# Antibody design against a Pleosporales AA1-like domain-containing protein

An aspartate in a loop of this target, an AA1-like domain-containing protein from Pleosporales, meets the starting antibody Fv in three ways: through its charge, its backbone and close packing. Every verdict on binding here is computed from the interfaces of predicted structures, and nothing is measured.

Target: MYLTTAILTTTLLTTLTSATIILGHANYNDGHKDTAVWIQGQDACAYTYMGHDSPCAYNGGNFVASNTFHYRIVNCDNGQPFTLQNEDGSKNAEAVLNPIDDLVHCPGGYTMGQTWVF

Starting Fv: VH: QVQLVQSGAEVKKPGSSVKVSCKASGGTSSNYLISWVRQAPGQGLEWMGWILIVFGLTNYAQKFQGRVIITADESSNTAYMELNSLKSEDTAVYYCAKFFKKKNDSGTESILGALAIWGQGTMVTVSS VL: DIVLTQTPLSLPVSLGDQASISCRSSQSLLNSNGNTNLHWYLQKPGQSPKLLIYKVSNRFSGVPDRFSGSGSGTDFTLKISRVEAEDLGVYFCSQDSNFPQTTFGAGTKLELK

In silico complex, binder last:
Amino acid sequence: MYLTTAILTTTLLTTLTSATIILGHANYNDGHKDTAVWIQGQDACAYTYMGHDSPCAYNGGNFVASNTFHYRIVNCDNGQPFTLQNEDGSKNAEAVLNPIDDLVHCPGGYTMGQTWVF
Amino acid sequence: QVQLVQSGAEVKKPGSSVKVSCKASGGTSSNYLISWVRQAPGQGLEWMGWILIVFGLTNYAQKFQGRVIITADESSNTAYMELNSLKSEDTAVYYCAKFFKKKNDSGTESILGALAIWGQGTMVTVSS
Amino acid sequence: DIVLTQTPLSLPVSLGDQASISCRSSQSLLNSNGNTNLHWYLQKPGQSPKLLIYKVSNRFSGVPDRFSGSGSGTDFTLKISRVEAEDLGVYFCSQDSNFPQTTFGAGTKLELK
Repeated sequence: MYLTTAILTTTLLTTLTSATIILGHANYNDGHKDTAVWIQGQDACAYTYMGHDSPCAYNGGNFVASNTFHYRIVNCDNGQPFTLQNEDGSKNAEAVLNPIDDLVHCPGGYTMGQTWVF
Repeated sequence: QVQLVQSGAEVKKPGSSVKVSCKASGGTSSNYLISWVRQAPGQGLEWMGWILIVFGLTNYAQKFQGRVIITADESSNTAYMELNSLKSEDTAVYYCAKFFKKKNDSGTESILGALAIWGQGTMVTVSS
Repeated sequence: DIVLTQTPLSLPVSLGDQASISCRSSQSLLNSNGNTNLHWYLQKPGQSPKLLIYKVSNRFSGVPDRFSGSGSGTDFTLKISRVEAEDLGVYFCSQDSNFPQTTFGAGTKLELK
């Protein structure tokens, strides 16, 4: 008696969760700053490092967010809004200037400052 | 509570420059967007520009482009407005001002163009 | 630049009157995010301006409920339901709907008859 295995091809519907990306900085006690990204509503203290200057200059603006999705920040020219791109190069969002003057205080003695929201 | 404290009154000659300071105190960050607004005697308000102190990012009103330089010293949370090639019509009170933040459903939002906190003003008189 | 035109330039009132101040924009202030960044200030003699209303109709903290803002697109109104002596001064509208640029109206002086 042979059991024929019916292969059920289930298309796994992955829901693309819309994440709001925050661009800002980490302030350290020695006065240096890291350029930082994190997801709104998640722990800013576990930020993704984007160098010390323009986010576009670090790794070509590419980063992997805590949601495991790949993004790219472009258009860092002076006077223009930064643009967040999806992995396929399509526009996700333009940065909105939204600085928050209360800092997040992190274990290890550094603080996080929000400046732009995508 | 953040407070904005400006430098004292100045009397200047035509063709000279003035640099007005605005110290933000009582806050815990340099993540301030400081706007500069002036008011000639008996006249309305005139926006000149703003600076985001933490990055030195500036934007200027077109009328003042090329004559105004807005800078910051992040370590002291101080913004500066320098106006060059002064004329008698530059006689005014110069204010610095800052946005406020509001908590909403999505967290805290900064209302950047709504200037809730104002410095005391700096009178600049341009006369020969 | 977006021009804001306030009317009237002078508004004589008696205490207890209702007052209405208009601010008209040279173009729509509705931005692509669905926001309208139109704000109102009161400047009393010898003082810095004080924020009254932000984003058309929201009262700033500590502002009495006799102040109300309304409008959309290009036409905006500030109303004072019962004028009190502390309400006298110059009222300015402002906008930053084409951020980062900001403009002010010329002002409306609220004064006793």

HC and LC mark the heavy and light chains, each numbered sequentially rather than by an antibody scheme. The aspartate is target Asp101, in a loop running from Leu97 to Leu103. Beside it lie strands carrying target His25, Lys33, Thr115 and Trp116. Each candidate is built on the current lead, initially the starting Fv, and compared with it.

## 1. HC Ser29→Asn and HC Leu52→Phe

HC Ser29 in CDR-H1 hydrogen-bonds to the backbone of target Asp101, and HC Leu52 in CDR-H2 packs on target Pro99. The candidate ranks lower and is dropped. It has no reliable predicted pose. Both replacements are larger, and either may crowd the loop.

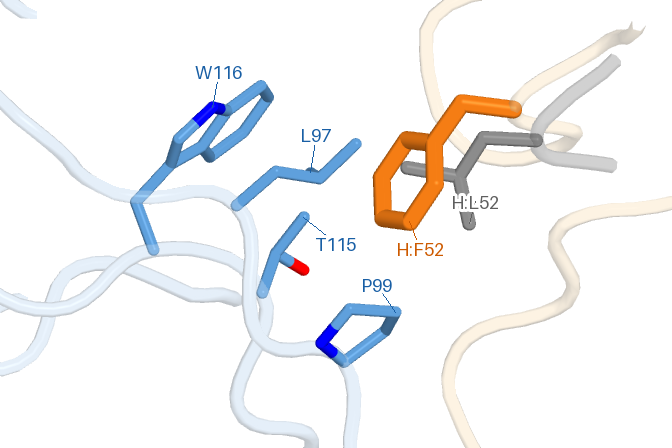
HC Leu52→Phe, overlaid on the earlier pose near target Leu97, Pro99, Thr115 and Trp116, with the old side chain gray, the new one orange and the target blue. The close-ups each come from a single predicted structure, whose polar contacts are dashed; a bond that most other predictions lack is treated as absent in the text.

## 2. HC Lys101→Gln

HC Lys101 in CDR-H3 forms a salt bridge with target Asp102. With glutamine, the design ranks lower. Its placement on the target becomes uncertain, perhaps because this version of the interface depends on the charge pair.

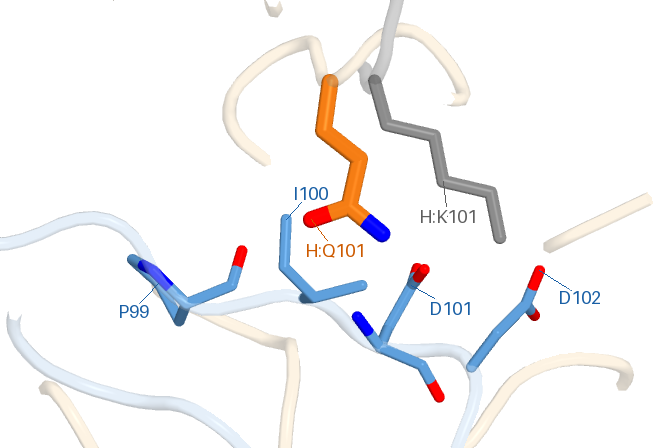
HC Lys101→Gln, overlaid on the earlier pose beside target Pro99, Ile100, Asp101 and Asp102.

## 3. HC Phe99→Val

The ring of HC Phe99 in CDR-H3 rests on target Pro99. Valine ranks lower, and no dependable pose emerges. Aromatic rings pack well against proline, and valine is probably too short to substitute.

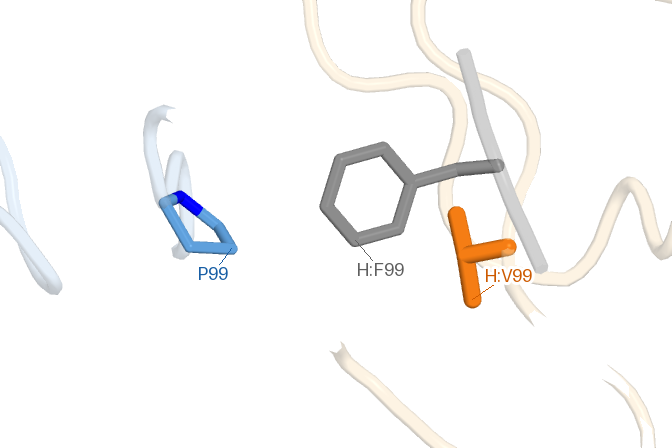
HC Phe99→Val with target Pro99.

## 4. HC Phe99→Ile and HC Ser110→Tyr

HC Phe99 packs on target Pro99, while HC Ser110, also in CDR-H3, hydrogen-bonds to target Asn98 and the Pro99 backbone. The pair ranks lower, with no trustworthy pose. Losing the ring may hurt as it seems to in candidate 3, though the bulky tyrosine could also contribute.

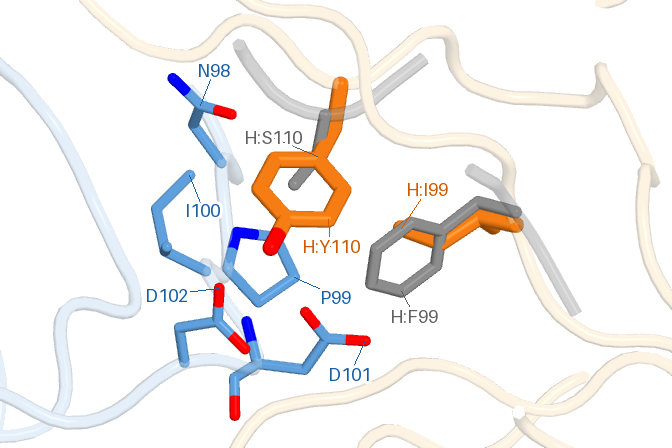
HC Ser110→Tyr and HC Phe99→Ile, overlaid on the earlier pose along target Asn98 to Asp102.

## 5. HC Asn31→Lys

HC Asn31 in CDR-H1 links loop and strand by hydrogen-bonding to the backbones of target Ile100 and Gln114. Lysine ranks lower and leaves the docking unresolved. A long, charged side chain is unlikely to reproduce the bonds of a short amide.

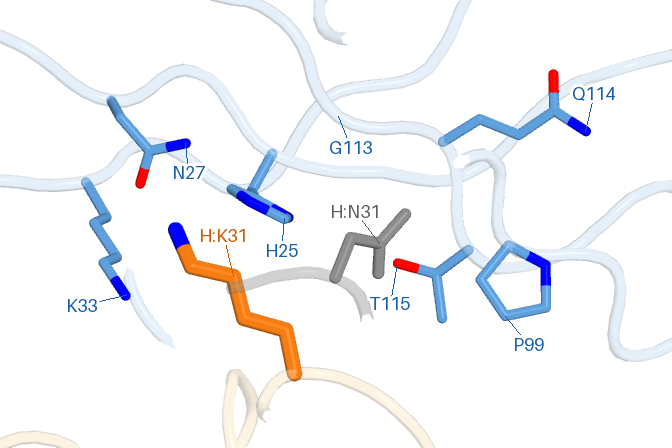
HC Asn31→Lys among target His25, Lys33, Pro99, Gln114 and Thr115.

## 6. HC Asn31→Met

This change replaces the same link to target Ile100 and Gln114 with an uncharged side chain. The candidate ranks lower, again without a convincing pose. Since methionine and lysine both lose ground, the missing amide is a likelier cause than charge.

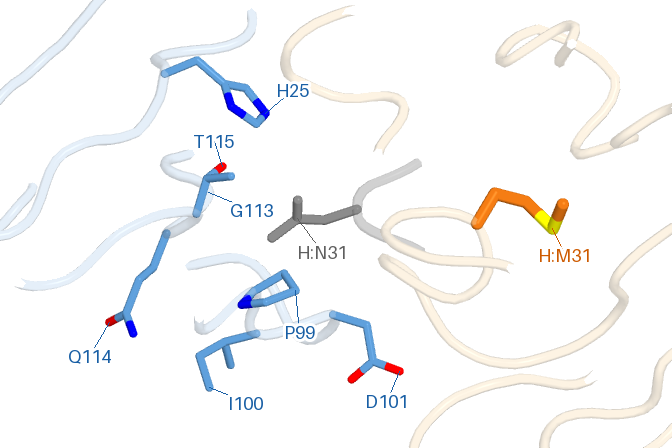
HC Asn31→Met, overlaid on the earlier pose near target Ile100, Asp101, Gln114 and Thr115.

## 7. HC Ser29→Met and HC Leu52→Phe

The old residues contact the target Asp101 backbone and Pro99, respectively. This combination ranks lower and cannot be placed with confidence. It shares HC Phe52 with candidate 1, but both also remove HC Ser29, so neither change can be blamed alone.

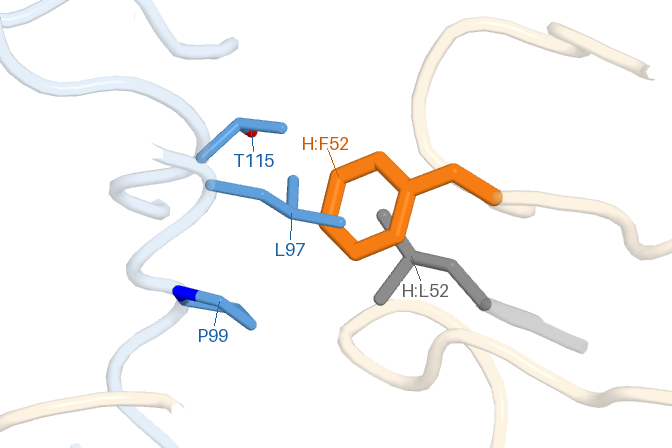
HC Leu52→Phe near target Leu97, Pro99 and Thr115.

## 8. HC Phe55→Trp and LC Asn98→Gln

HC Phe55 in CDR-H2 packs on target Thr115 and Trp116. LC Asn98 in CDR-L3 has no lasting contact with the target. The candidate ranks higher and becomes the current lead, carrying both changes forward.

HC Trp55 keeps the old packing, extends it to target Leu23, His25, Pro55 and Phe82, and hydrogen-bonds to Thr115. LC Gln98 still makes no steady contact. The larger ring, with its polar NH, is the plausible source of the gain, although it is not tested alone.

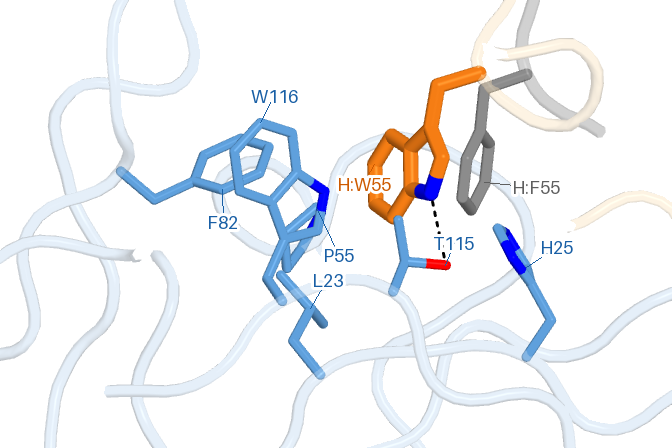
HC Phe55→Trp amid target Leu23, His25, Pro55, Phe82, Thr115 and Trp116.

## 9. HC Ser110→Asn

In the current lead, HC Ser110 bonds to target Asn98 through both backbone and side chain, and also to the Pro99 backbone. The ranking hardly moves, so serine stays.

Asparagine retains only the Pro99 bond. Target Ile100 also loses its hydrogen bond from HC Asn31 and its packing with HC Thr108. The contacts do not explain why these losses cost so little.

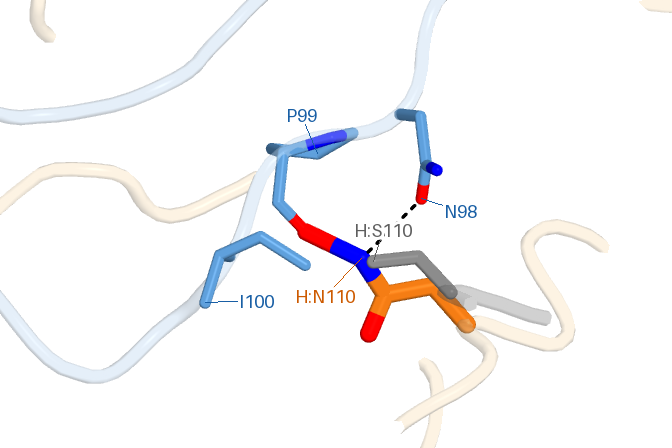
HC Ser110→Asn beside target Asn98, Pro99 and Ile100.

## 10. HC Ser106→Gln

HC Ser106 in CDR-H3 has no regular partner on the target. The candidate ranks about level with the current lead and is not kept. Glutamine finds no partner either, suggesting that this position lies outside the interface.

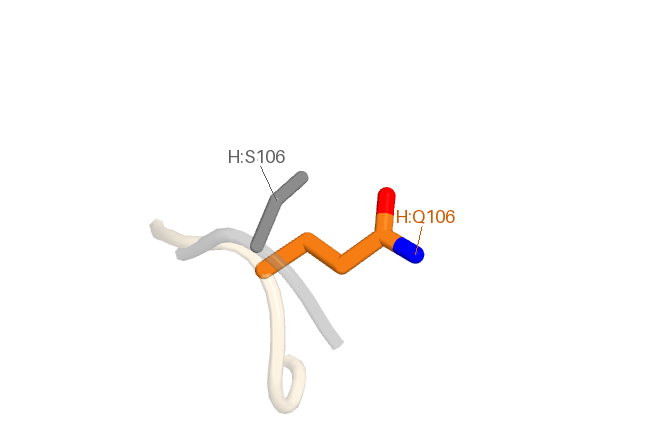
HC Ser106→Gln, with no target residue near enough to draw.

## 11. HC Val54→Ser

HC Val54 in CDR-H2 packs against target His25 and Lys33. Serine ranks far higher, and this candidate takes over as the current lead.

The packing gives way to a hydrogen bond from the HC Ser54 backbone to target Lys33, and HC Lys101 gains packing on target Ile100. A small polar residue probably suits these polar neighbors better than a branched hydrophobic one, and may let the backbone approach the lysine.

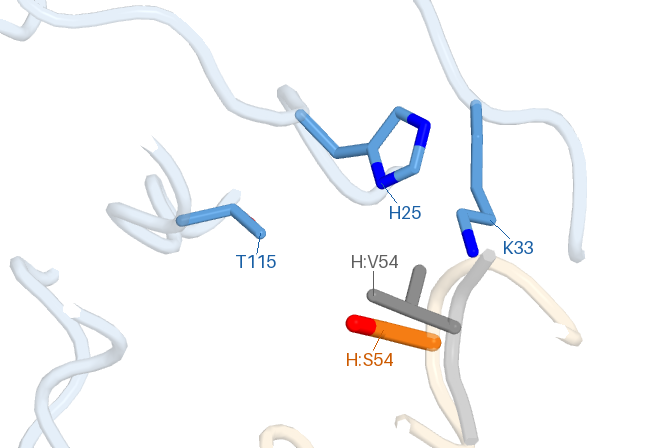
HC Val54→Ser near target His25, Lys33 and Thr115.

## 12. HC Leu33→Lys

HC Leu33 in CDR-H1 only grazes target Leu97. The change ranks far lower.

Lysine grazes the same residue, but the surrounding contacts shift. HC Trp50 loses target Leu97, HC Asn31 loses its bond to target Ile100, and HC Leu52 trades target Thr115 for Leu97 and Trp116. The leucine may support neighboring binder residues in a way that a charged side chain cannot.

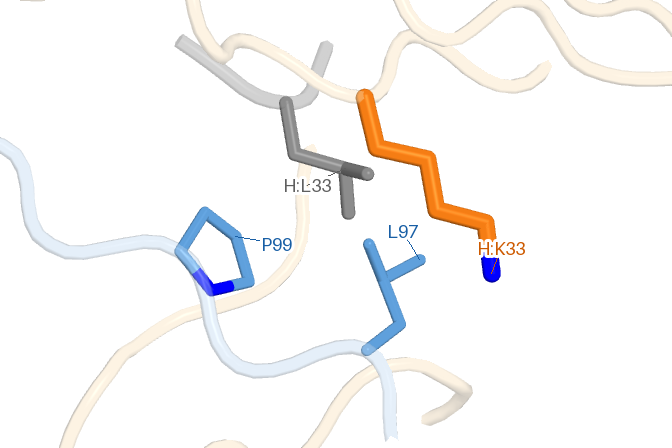
HC Leu33→Lys near target Leu97 and Pro99.

## 13. HC Leu52→Ile and HC Gly107→Ala

HC Leu52 now packs on target Thr115, while HC Gly107 in CDR-H3 makes no consistent contact. The result is roughly a tie, and the current lead stands.

Isoleucine packs on target Leu97 instead, alanine gains no partner, and HC Lys101 loses target Ile100. Exchanging one hydrophobic contact for another at the same side-chain size may be close to neutral.

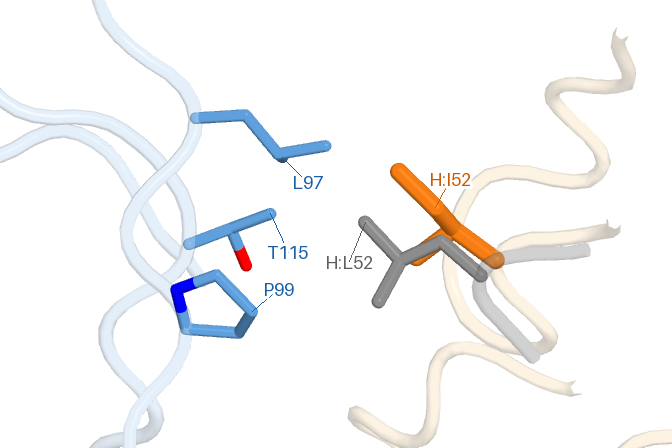
HC Leu52→Ile among target Leu97, Pro99 and Thr115.

## 14. HC Leu33→Tyr

An aromatic residue replaces the leucine that brushes target Leu97. This candidate ranks lower.

Tyrosine makes no steady target contact, and HC Lys101 loses its packing on target Ile100. Together with the lysine result, this suggests that leucine's size and hydrophobicity help organize the binding loops.

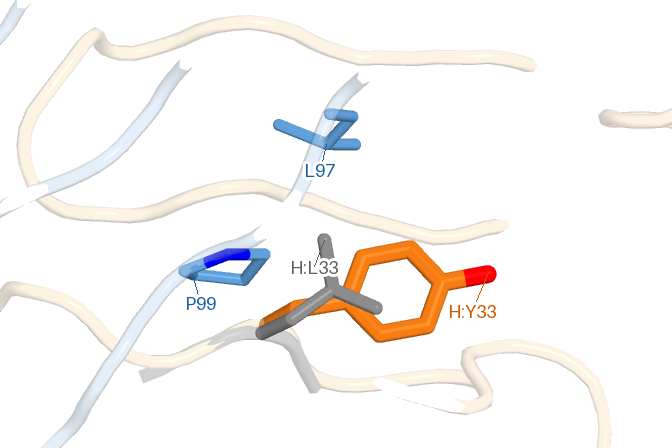
HC Leu33→Tyr near target Leu97 and Pro99.

## 15. HC Ser54→Val and HC Thr108→Gly

HC Ser54 bonds through its backbone to target Lys33, and HC Thr108 in CDR-H3 no longer touches the target consistently. Together the changes rank lower.

Valine again packs on target His25 and Lys33 in place of the hydrogen bond. Glycine skims target Asn98, and HC Lys101 gains a backbone-to-backbone bond with target Asp101. Candidate 11 points to the valine as the likely cause, leaving glycine's own effect unknown.

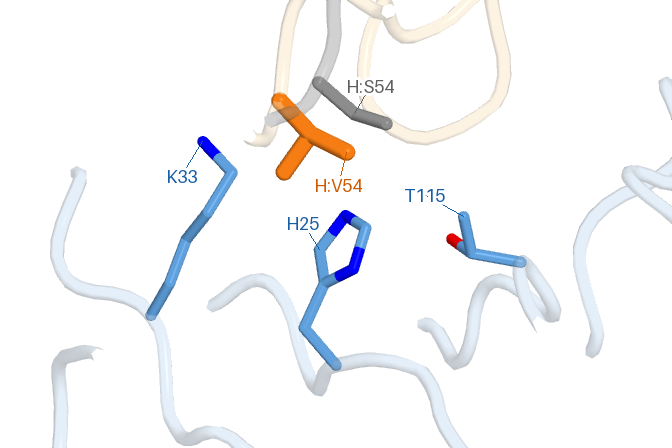
HC Ser54→Val beside target His25, Lys33 and Thr115.

## 16. HC Lys101→Gln

In the current lead, HC Lys101 packs on target Ile100 and lacks its original salt bridge. Glutamine ranks higher, giving a new current lead.

HC Gln101 packs along target Pro99, Ile100 and Asp101. It hydrogen-bonds to the Pro99 backbone and to Asp101, with which it also forms a backbone-to-backbone bond. HC Lys102 picks up a salt bridge to target Asp102, while HC Leu52 loses target Thr115 and HC Phe99 loses target Pro99.

The same change ranks lower in candidate 2, where it removes a working salt bridge. Here the lysine has no such role, which probably makes the amide's hydrogen bonds a net gain.

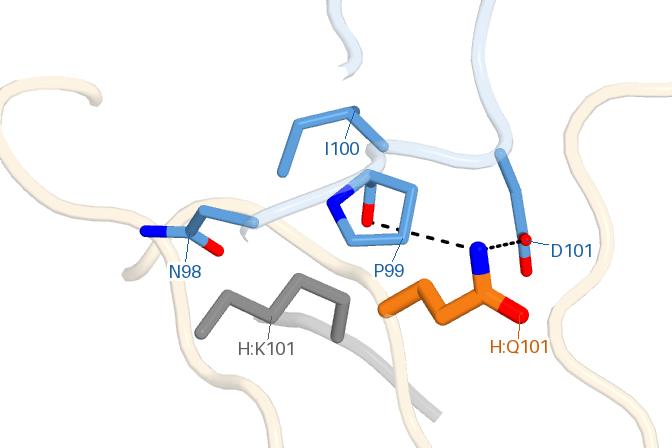
HC Lys101→Gln along target Asn98, Pro99, Ile100 and Asp101.

## The resulting design

Candidate 16 is the best overall. It ranks far higher than the start and has a confidently predicted interface. It carries HC Val54→Ser, HC Phe55→Trp, HC Lys101→Gln and LC Asn98→Gln.

Final Fv: VH: QVQLVQSGAEVKKPGSSVKVSCKASGGTSSNYLISWVRQAPGQGLEWMGWILISWGLTNYAQKFQGRVIITADESSNTAYMELNSLKSEDTAVYYCAKFFQKKNDSGTESILGALAIWGQGTMVTVSS VL: DIVLTQTPLSLPVSLGDQASISCRSSQSLLNSNGNTNLHWYLQKPGQSPKLLIYKVSNRFSGVPDRFSGSGSGTDFTLKISRVEAEDLGVYFCSQDSQFPQTTFGAGTKLELK

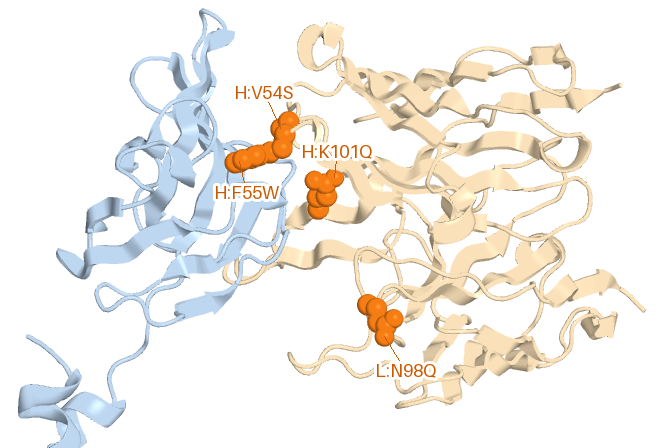
The final complex, with the target pale blue, the binder pale orange and side chains that differ from the start as orange spheres.

## What this target wants from a binder

Along the target loop, the predictions favor hydrogen bonds to the backbone and positive charge near the aspartates. HC Ser29, Asn31 and Gln101 supply the bonds, and HC Lys98 and Lys102 the charge. Hydrophobic side chains cover the loop's first residues: HC Trp50 and LC Phe99 on target Leu97, and HC Leu52 and Leu112 on target Pro99.

On the strands, the predictions favor a large aromatic at HC 55, spanning target Leu23, His25, Thr115 and Trp116. Next to it they favor a small polar residue at HC 54, facing target Lys33, which also pairs with framework HC Glu74.

Changes to avoid, on these predictions, are long side chains in place of HC Asn31, lysine or tyrosine at HC 33, and valine at HC 54. Removing the ring at HC 99 fares poorly in the starting design, as does enlarging HC 29 and 52 together. Glutamine at HC 101 is favored only in the later design, so a change is best judged against the contacts of the design that receives it.